The target was a 4Fe-4S Mo/W bis-MGD-type domain-containing protein from the Terrabacteria group. Its site combined a small, largely hydrophobic patch of strand with more polar loops, and the binder was an antibody Fv.

Target sequence: MKKFTCIVCPVSCNLSVEEKDGEITVSGNQCKRGLNFGINEYSHPVRILTTTLKTVNGSIRRVPVISTGEVPKDKLKAIVKELYKVSVPCPIKRGDVIVKNINNTGVDIIATRTIS

Starting design: VH: QVQLQESGPGLVKPSETLSLTCTVSGFSVSDGFWHWVRQAPGKGLEWLGVIILLELPFYNTPFTSRLTISVDTSKNQFSLKLSSVTAADTAVYYCARGLGSAMDHWGQGTLVTVSS VL: EIVLTQSPDFQSVTPKEKVTITCRASQSVYGQLHWYQQKPDQSPKLLIKHVSTLMSGIPSRFSGSGSGTDFTLTINSLEAEDAATYYCQQSGSPLRTFGQGTKLEIK

Here is the predicted structure of the unmutated complex.
């Protein structure tokens, strides 16, 4: 069961969403829009994030990075916006954590190359 | 369809190096997260490590000095080497694929016995 | 290291009954918690990823819930083929860990 705060009406319902035998059920909603919100949040795909971040005092201006797990697709814009505020001080080693727990996803962002 | 198959010697002498290969079919070893997991007889699952981006490994802490995971793209394989083995390393060894967070495809497992 | 502690270690259950298995993490893993089934002499099989997402082909009698540190796997009406060992696994760290396992047997 997943829990969400519905944002589509003034009541701000606390939704519980679960899937049984391929069927998604939503409870705690007070309107149809809350039901649809719960289904959409539950069903959104995930993906691994790869990008580059700006370095500080590095031999190369950008460092490639990867997420340590999948992040929700609908959080990608917010995650990228948060990441591009980060400047990575060099030196940095391959595998070093640059951002821990990005956007409360439980996913870290790590360097994929060593930059001196 | 993605398939993984472990191969290697079933018997290894103490102090020697355990070496296993996972042959991947139906998917490129260049993509994904490639794991090794083991299970001692009658015991639970123990995560050993993962390799991503062909060359970026993460090893479980007790194994950092003894474990190497590597990839051979020409054969579409990834491998495990565990040095200085003891009887405590006797286990069934599994290779597994993840696309990020979870391991969605597993090999059938191969028993490796460490004995004089 | 993130330690996952499952409860119970073992349970003998009657068919058609509801079964609940818990997994507690030593620190928050957010929604990065997954469940596996392993039948005797078989490889583990992914049942549920990200707390509650049922994998294709898994019966809907299986469900997952929880967040943060406390997670539950539920089998709503146990079938004989559900006799197996169940493991939780976290990916809230690059270093994955498994719970110790919960063995279910049929009475």
């Amino acid at each position: 069961m997943k829990k969400f705060t519905c944002i589509v009406c003034p009541v701000s319902c606390n939704l519980s969403v679960e899937e049984k035998d391929g069927e998604i059920t939503v409870s705690g909603n007070q309107c149809k829009r809350g039901l649809n919100f719960g289904i959409n949040e539950y069903s959104h795909p995930v993906r691994i994030l790869t990008t580059t971040l700006k370095t500080v005092n590095g031999s190369i201006r950008r460092v490639p990075v990867i997420s340590t797990g999948e992040v929700p697709k609908d959080k990608l814009k917010a995650i990228v916006k948060e990441l591009y505020k980060v400047s990575v001080p060099c030196p940095i080693k391959r595998g070093d954590v640059i951002v821990k727990n990005i956007n409360n996803t439980g996913v870290d962002i790590i360097a994929t190359r060593t930059i001196s | 369809q993605v398939q993984l198959q472990e191969s290697g010697p079933g018997l290894v002498k103490p102090s020697e190096t355990l070496s296993l290969t996972c042959t991947v079919s139906g998917f490129s070893v260049s993509d994904g997260f490639w794991h090794w997991v083991r299970q001692a007889p009658g015991k639970g699952l123990e995560w050993l490590g993962v390799i991503i981006l062909l060359e970026l490994p993460f090893y479980n802490t007790p194994f950092t000095s003894r474990l190497t995971i590597s990839v051979d793209t020409s054969k579409n394989q990834f491998s495990l080497k565990l040095s200085s083995v003891t009887a405590a390393d006797t286990a069934v060894y599994y290779c597994a694929r993840g696309l990020g967070s979870a391991m969605d495809h597993w090999g059938q497992g191969t028993l490796v016995t460490v004995s004089s | 290291e993130i330690v996952l502690t499952q409860s119970p270690d073992f349970q003998s259950v009657t068919p058609k009954e509801k079964v609940t298995i818990t997994c507690r993490a030593s620190q928050s893993v957010y929604g990065q918690l997954h469940w596996y089934q392993q039948k005797p002499d078989q490889s583990p099989k992914l049942l549920i990823k990200h707390v509650s997402t049922l994998m294709s082909g898994i019966p809907s009698r299986f469900s997952g819930s929880g967040s943060g540190t406390d997670f539950t796997l539920t089998i709503n009406s146990l079938e004989a083929e559900d006799a197996a060992t169940y493991y939780c696994q976290q990916s809230g760290s690059p270093l994955r860990t498994f719970g110790q396992g919960t063995k279910l047997e049929i009475k």

The structures and the effect of each substitution were computed, and none was measured experimentally. Numbering ran sequentially along each chain.

At the start, heavy I52, L53 and F58 in CDR-H2 covered target I66, I110 and T112, while heavy E55 and L56 engaged target R94. Heavy F33 rested on target I48. Light Y30 and Q32 lay along the target loop from N101 to G106, light P94 and R96 met target T68, and heavy S101 and light H50 reached target E70. This design served as the first reference.

The first substitution, heavy S101R in CDR-H3, weakened the modelled interaction. The serine had hydrogen-bonded to the backbone of target E70, whereas the arginine design could not be placed reliably. A long, charged side chain probably fitted poorly so near the target's main chain.

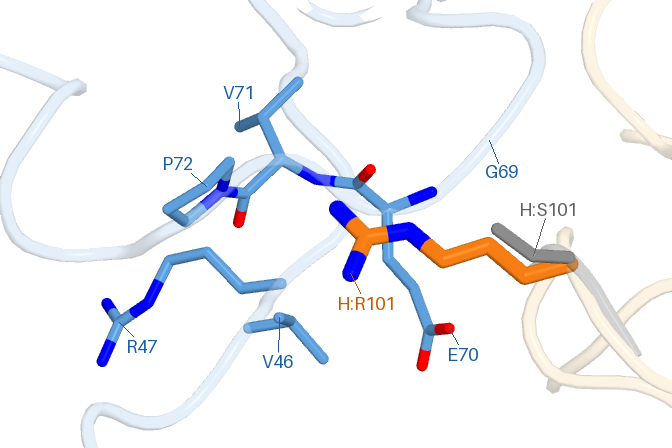
Heavy S101R is overlaid on the reference pose, with the old side chain gray, the new one orange and target residues including G69, E70 and V71 blue. In every panel, a dashed line is a polar contact in that particular model; the text follows the consensus of the predictions, so the two can differ.

Next door, heavy G100P also gave a weaker modelled interaction. The glycine had only grazed target I48 and E70, and proline yielded no dependable complex. Its ring may have ruled out a backbone shape that CDR-H3 needed.

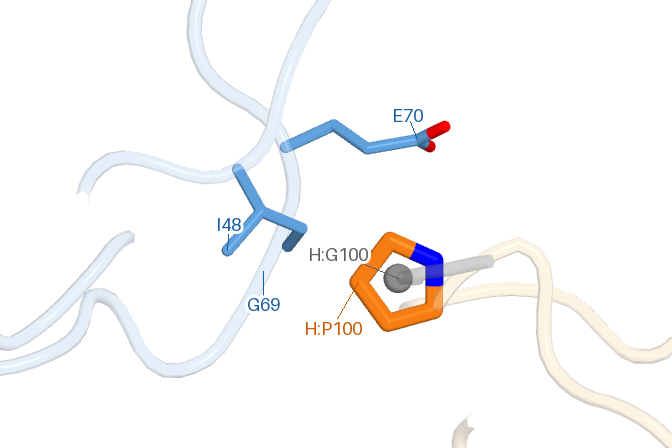
Heavy G100P is laid onto the reference pose beside target I48, G69 and E70.

With heavy P57W in CDR-H2, the predicted interaction got weaker. The proline had no consistent contact with the target and the new pose was uncertain, so contacts did not explain the loss. Proline may have braced the loop between heavy L56 and F58.

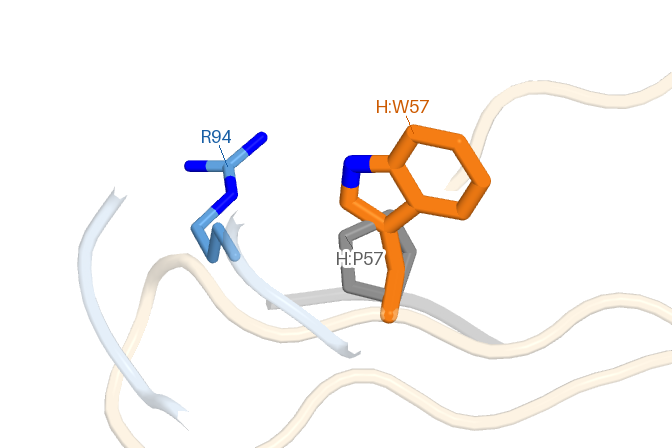
Heavy P57W is superimposed on the reference pose near target R94.

Heavy F33L in CDR-H1 weakened the modelled interaction. The ring had rested against target I48, and the leucine design found no convincing pose. Hydrophobic character alone was apparently insufficient here.

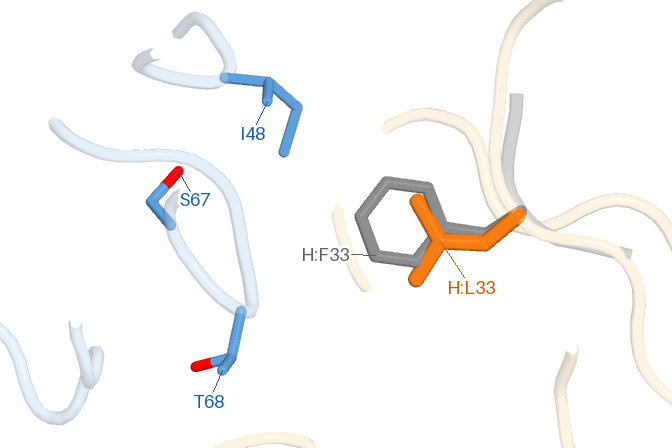
Heavy F33L is overlaid on the reference pose with target I48, S67 and T68.

At the same position, heavy F33N likewise came out weaker in the model. The small, polar amide was an unlikely partner for target I48, and the complex was again uncertain. Together, the two substitutions suggested a need for the ring's broad, flat surface.

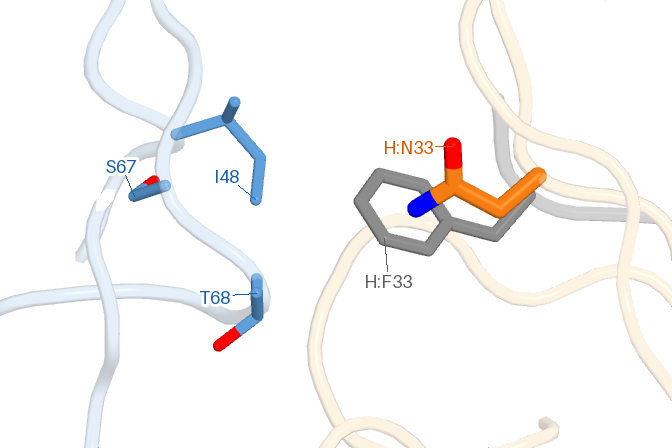
Heavy F33N is overlaid on the reference pose with target I48, S67 and T68.

Heavy L56Y in CDR-H2 made the computed interaction weaker. Leucine had lain against target R94, whose long side chain offers some nonpolar surface. Tyrosine can stack on arginine but may have been too bulky here, although no reliable pose was available to check this.

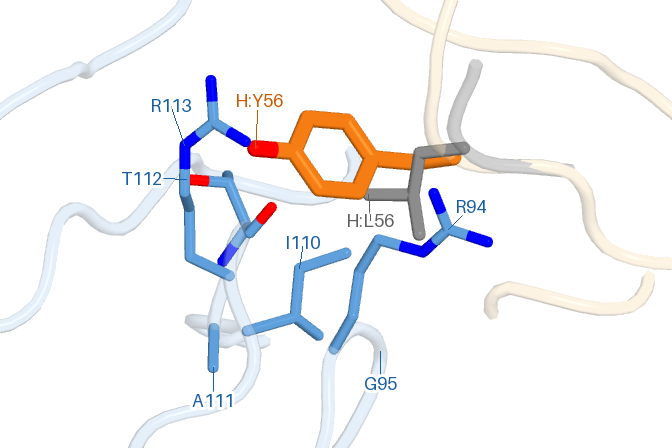
Heavy L56Y is laid onto the reference pose among target residues including R94, G95 and I110.

Heavy L99W in CDR-H3 left the modelled interaction about the same. The pose shifted, yet tryptophan, like leucine, only brushed target I48 and E70. The extra bulk seemed to find little to cover, and leucine stayed.

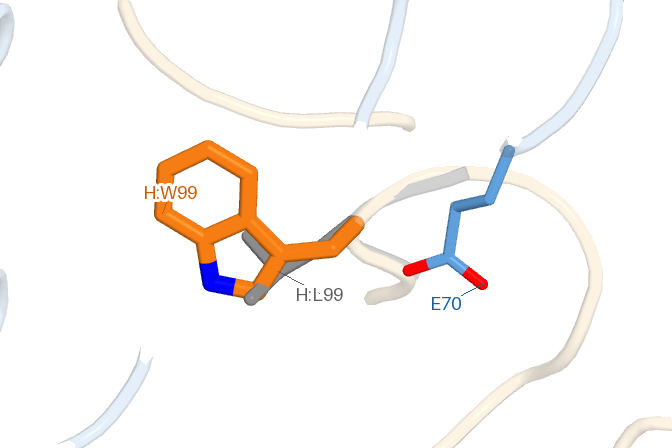
Heavy L99W appears near target E70, with the old binder laid onto the new pose.

With heavy E55D in CDR-H2, the modelled interaction got stronger, and this design became the reference. Aspartate kept the salt bridge to target R94, although the hydrogen bond from this position's backbone to R94 was lost. Neighbouring heavy L56 gained contact with target G95, so the shorter acid perhaps let the loop settle more snugly.

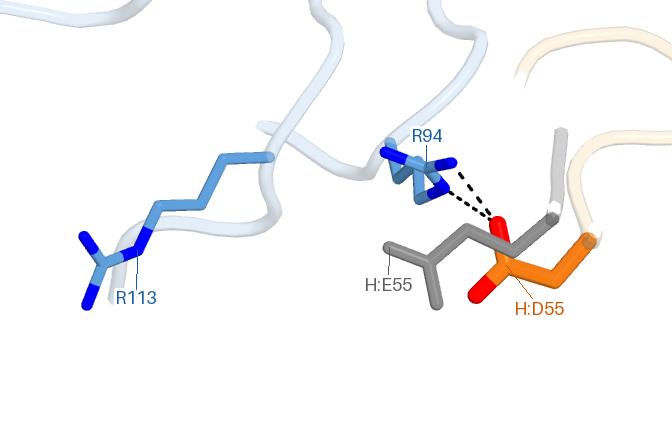
Heavy E55D is shown with target R94 and R113.

On that background, heavy L99I made no appreciable difference to the predicted interaction and was not kept. Isoleucine skimmed target I48 and E70 just as leucine and tryptophan had, consistent with a peripheral position.

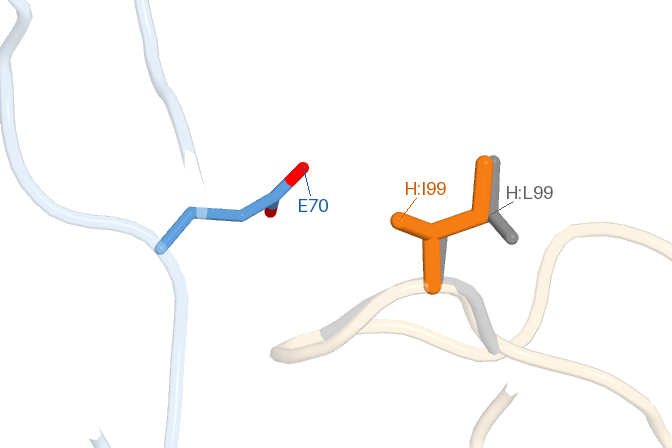
Heavy L99I appears near target E70, with the old binder laid onto the new pose.

Heavy S101R, repeated in the new reference, again weakened the modelled interaction. The hydroxyl that bonded to the backbone of target E70 was gone, and no trustworthy pose emerged. The change in CDR-H2 had evidently not made arginine acceptable.

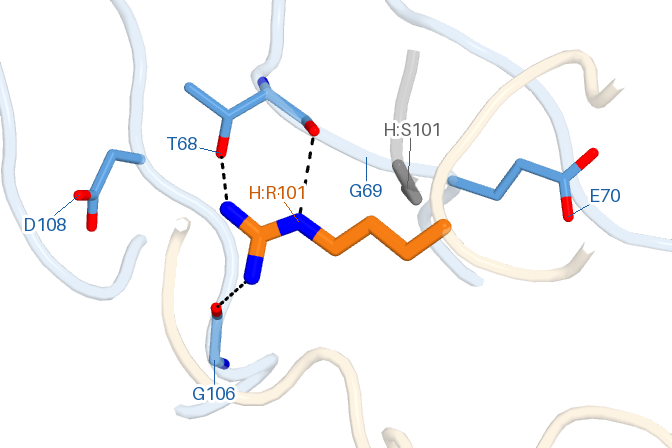
Heavy S101R is shown with target residues including T68, G69 and E70.

Light Q32H in CDR-L1 made the modelled interaction much weaker. Glutamine had hydrogen-bonded to the backbone of target T105 and lain against G106, while the histidine design had no well-defined placement. Histidine can form hydrogen bonds too, but its shorter, stiffer side chain probably could not match the amide's geometry.

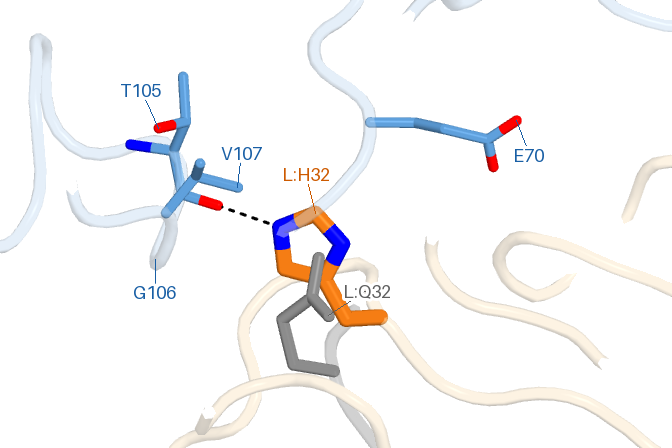
Light Q32H is shown with target E70, T105, G106 and V107.

Light S93G in CDR-L3 made the modelled interaction much stronger and joined heavy E55D in the reference. Serine had only grazed target G106, while glycine also came lightly against T68 and D108. Such faint contacts hardly accounted for so large a gain. Losing the side chain may have let the loop approach more closely or take a more favorable backbone shape.

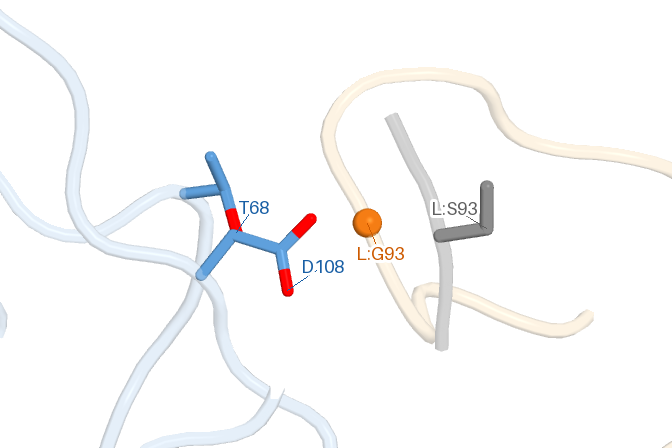
Light S93G is shown with target T68 and D108.

The adjacent substitution, light P94I, strengthened the predicted interaction further and was also carried forward. Both residues sat against target T68, so no new partner explained the gain. The branched side chain may have fitted the threonine better, or removing proline may have relaxed the loop.

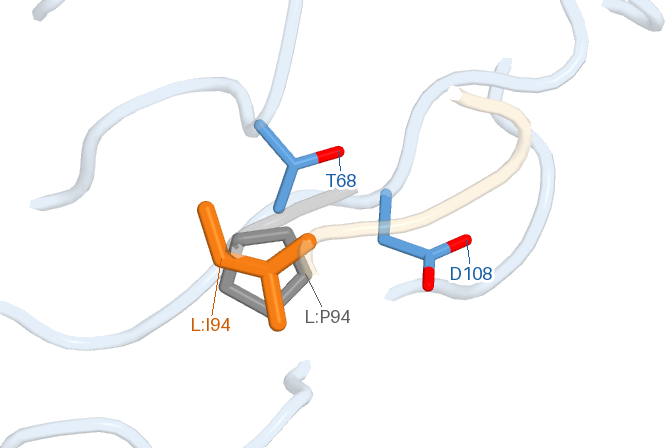
Light P94I is shown with target T68 and D108.

After light G92S in the same loop, the modelled interaction was essentially unchanged, and glycine was retained. Either residue made only glancing contact with target G106. The backbone of light G93 gained hydrogen bonds to target T68 and G106, but light Q32 lost its contact with target V107, and these changes may have offset each other.

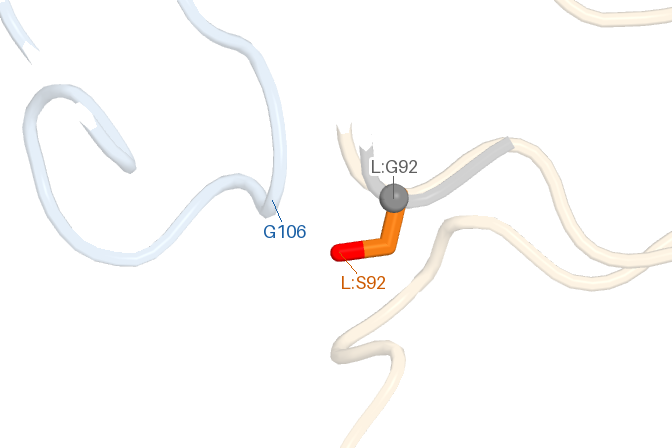
Light G92S is shown beside target G106.

Back in CDR-H2, heavy L53F weakened the computed interaction. Leucine had touched target I66 and T112 and bonded through its backbone to R94, whereas phenylalanine kept only T112. Heavy I52 picked up target I66 and light H50 gained a hydrogen bond to target E70. However, heavy L56 lost target G95, light Q32 lost target V107 and its bond to the E70 backbone, and light K49 approached the similarly charged target R47. The larger ring seemed to have disturbed the seating of both chains.

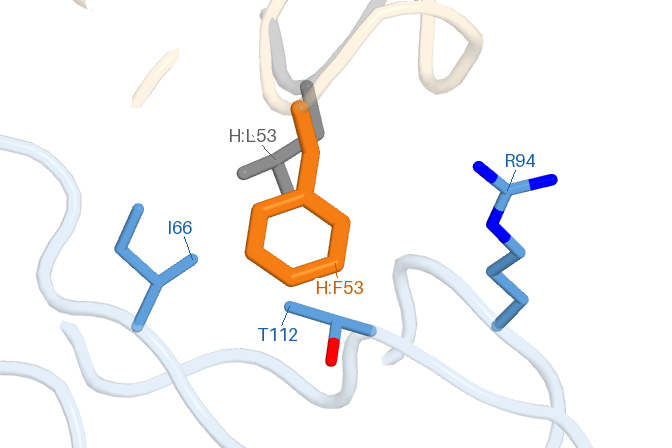
Heavy L53F is shown with target I66, R94 and T112.

Light Y30Q in CDR-L1 left the modelled interaction about level and was not adopted. Glutamine gave up tyrosine's hydrogen bond and packing with target N101, but stayed against N104, T105 and G106 and bonded to N104 and the G106 backbone. One polar arrangement apparently stood in for the other.

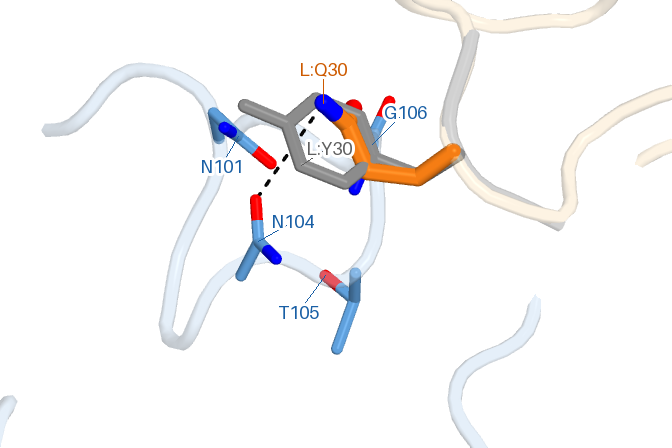
Light Y30Q appears with target N101, N104, T105 and G106, with the old binder laid onto the new pose.

The best design overall carried heavy E55D, light S93G and light P94I. Its modelled interaction was much stronger than that of the start, and its interface was predicted with confidence.

Final design: VH: QVQLQESGPGLVKPSETLSLTCTVSGFSVSDGFWHWVRQAPGKGLEWLGVIILLDLPFYNTPFTSRLTISVDTSKNQFSLKLSSVTAADTAVYYCARGLGSAMDHWGQGTLVTVSS VL: EIVLTQSPDFQSVTPKEKVTITCRASQSVYGQLHWYQQKPDQSPKLLIKHVSTLMSGIPSRFSGSGSGTDFTLTINSLEAEDAATYYCQQSGGILRTFGQGTKLEIK

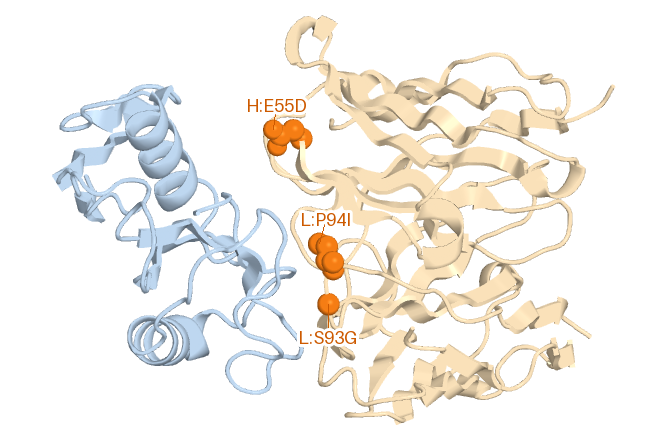
The final complex is shown with the target pale blue, the binder pale orange and the side chains that differ from the start as orange spheres.

Taken together, the predictions favored closely fitted hydrophobic side chains on the heavy chain: phenylalanine at 33 against target I48 and T68, leucine at 53 against I66 and T112, and leucine at 56 against R94 and G95. Aspartate at heavy 55 was the preferred partner for the charge of target R94. Exposed target backbone appeared to call for hydrogen-bonding side chains of suitable reach, namely serine at heavy 101 for E70 and glutamine at light 32 for E70 and T105. Near target T68, the models preferred glycine at light 93 and isoleucine at light 94. Heavy F58, light H50 and light R96 also formed part of the interface but were never varied.

Heavy 99, light 30 and light 92 tolerated the alternatives tried. The predictions argued against aromatic rings at heavy 53 and 56, smaller residues at heavy 33, arginine at heavy 101, proline in place of heavy G100, tryptophan in place of heavy P57 and, most strongly, histidine at light 32.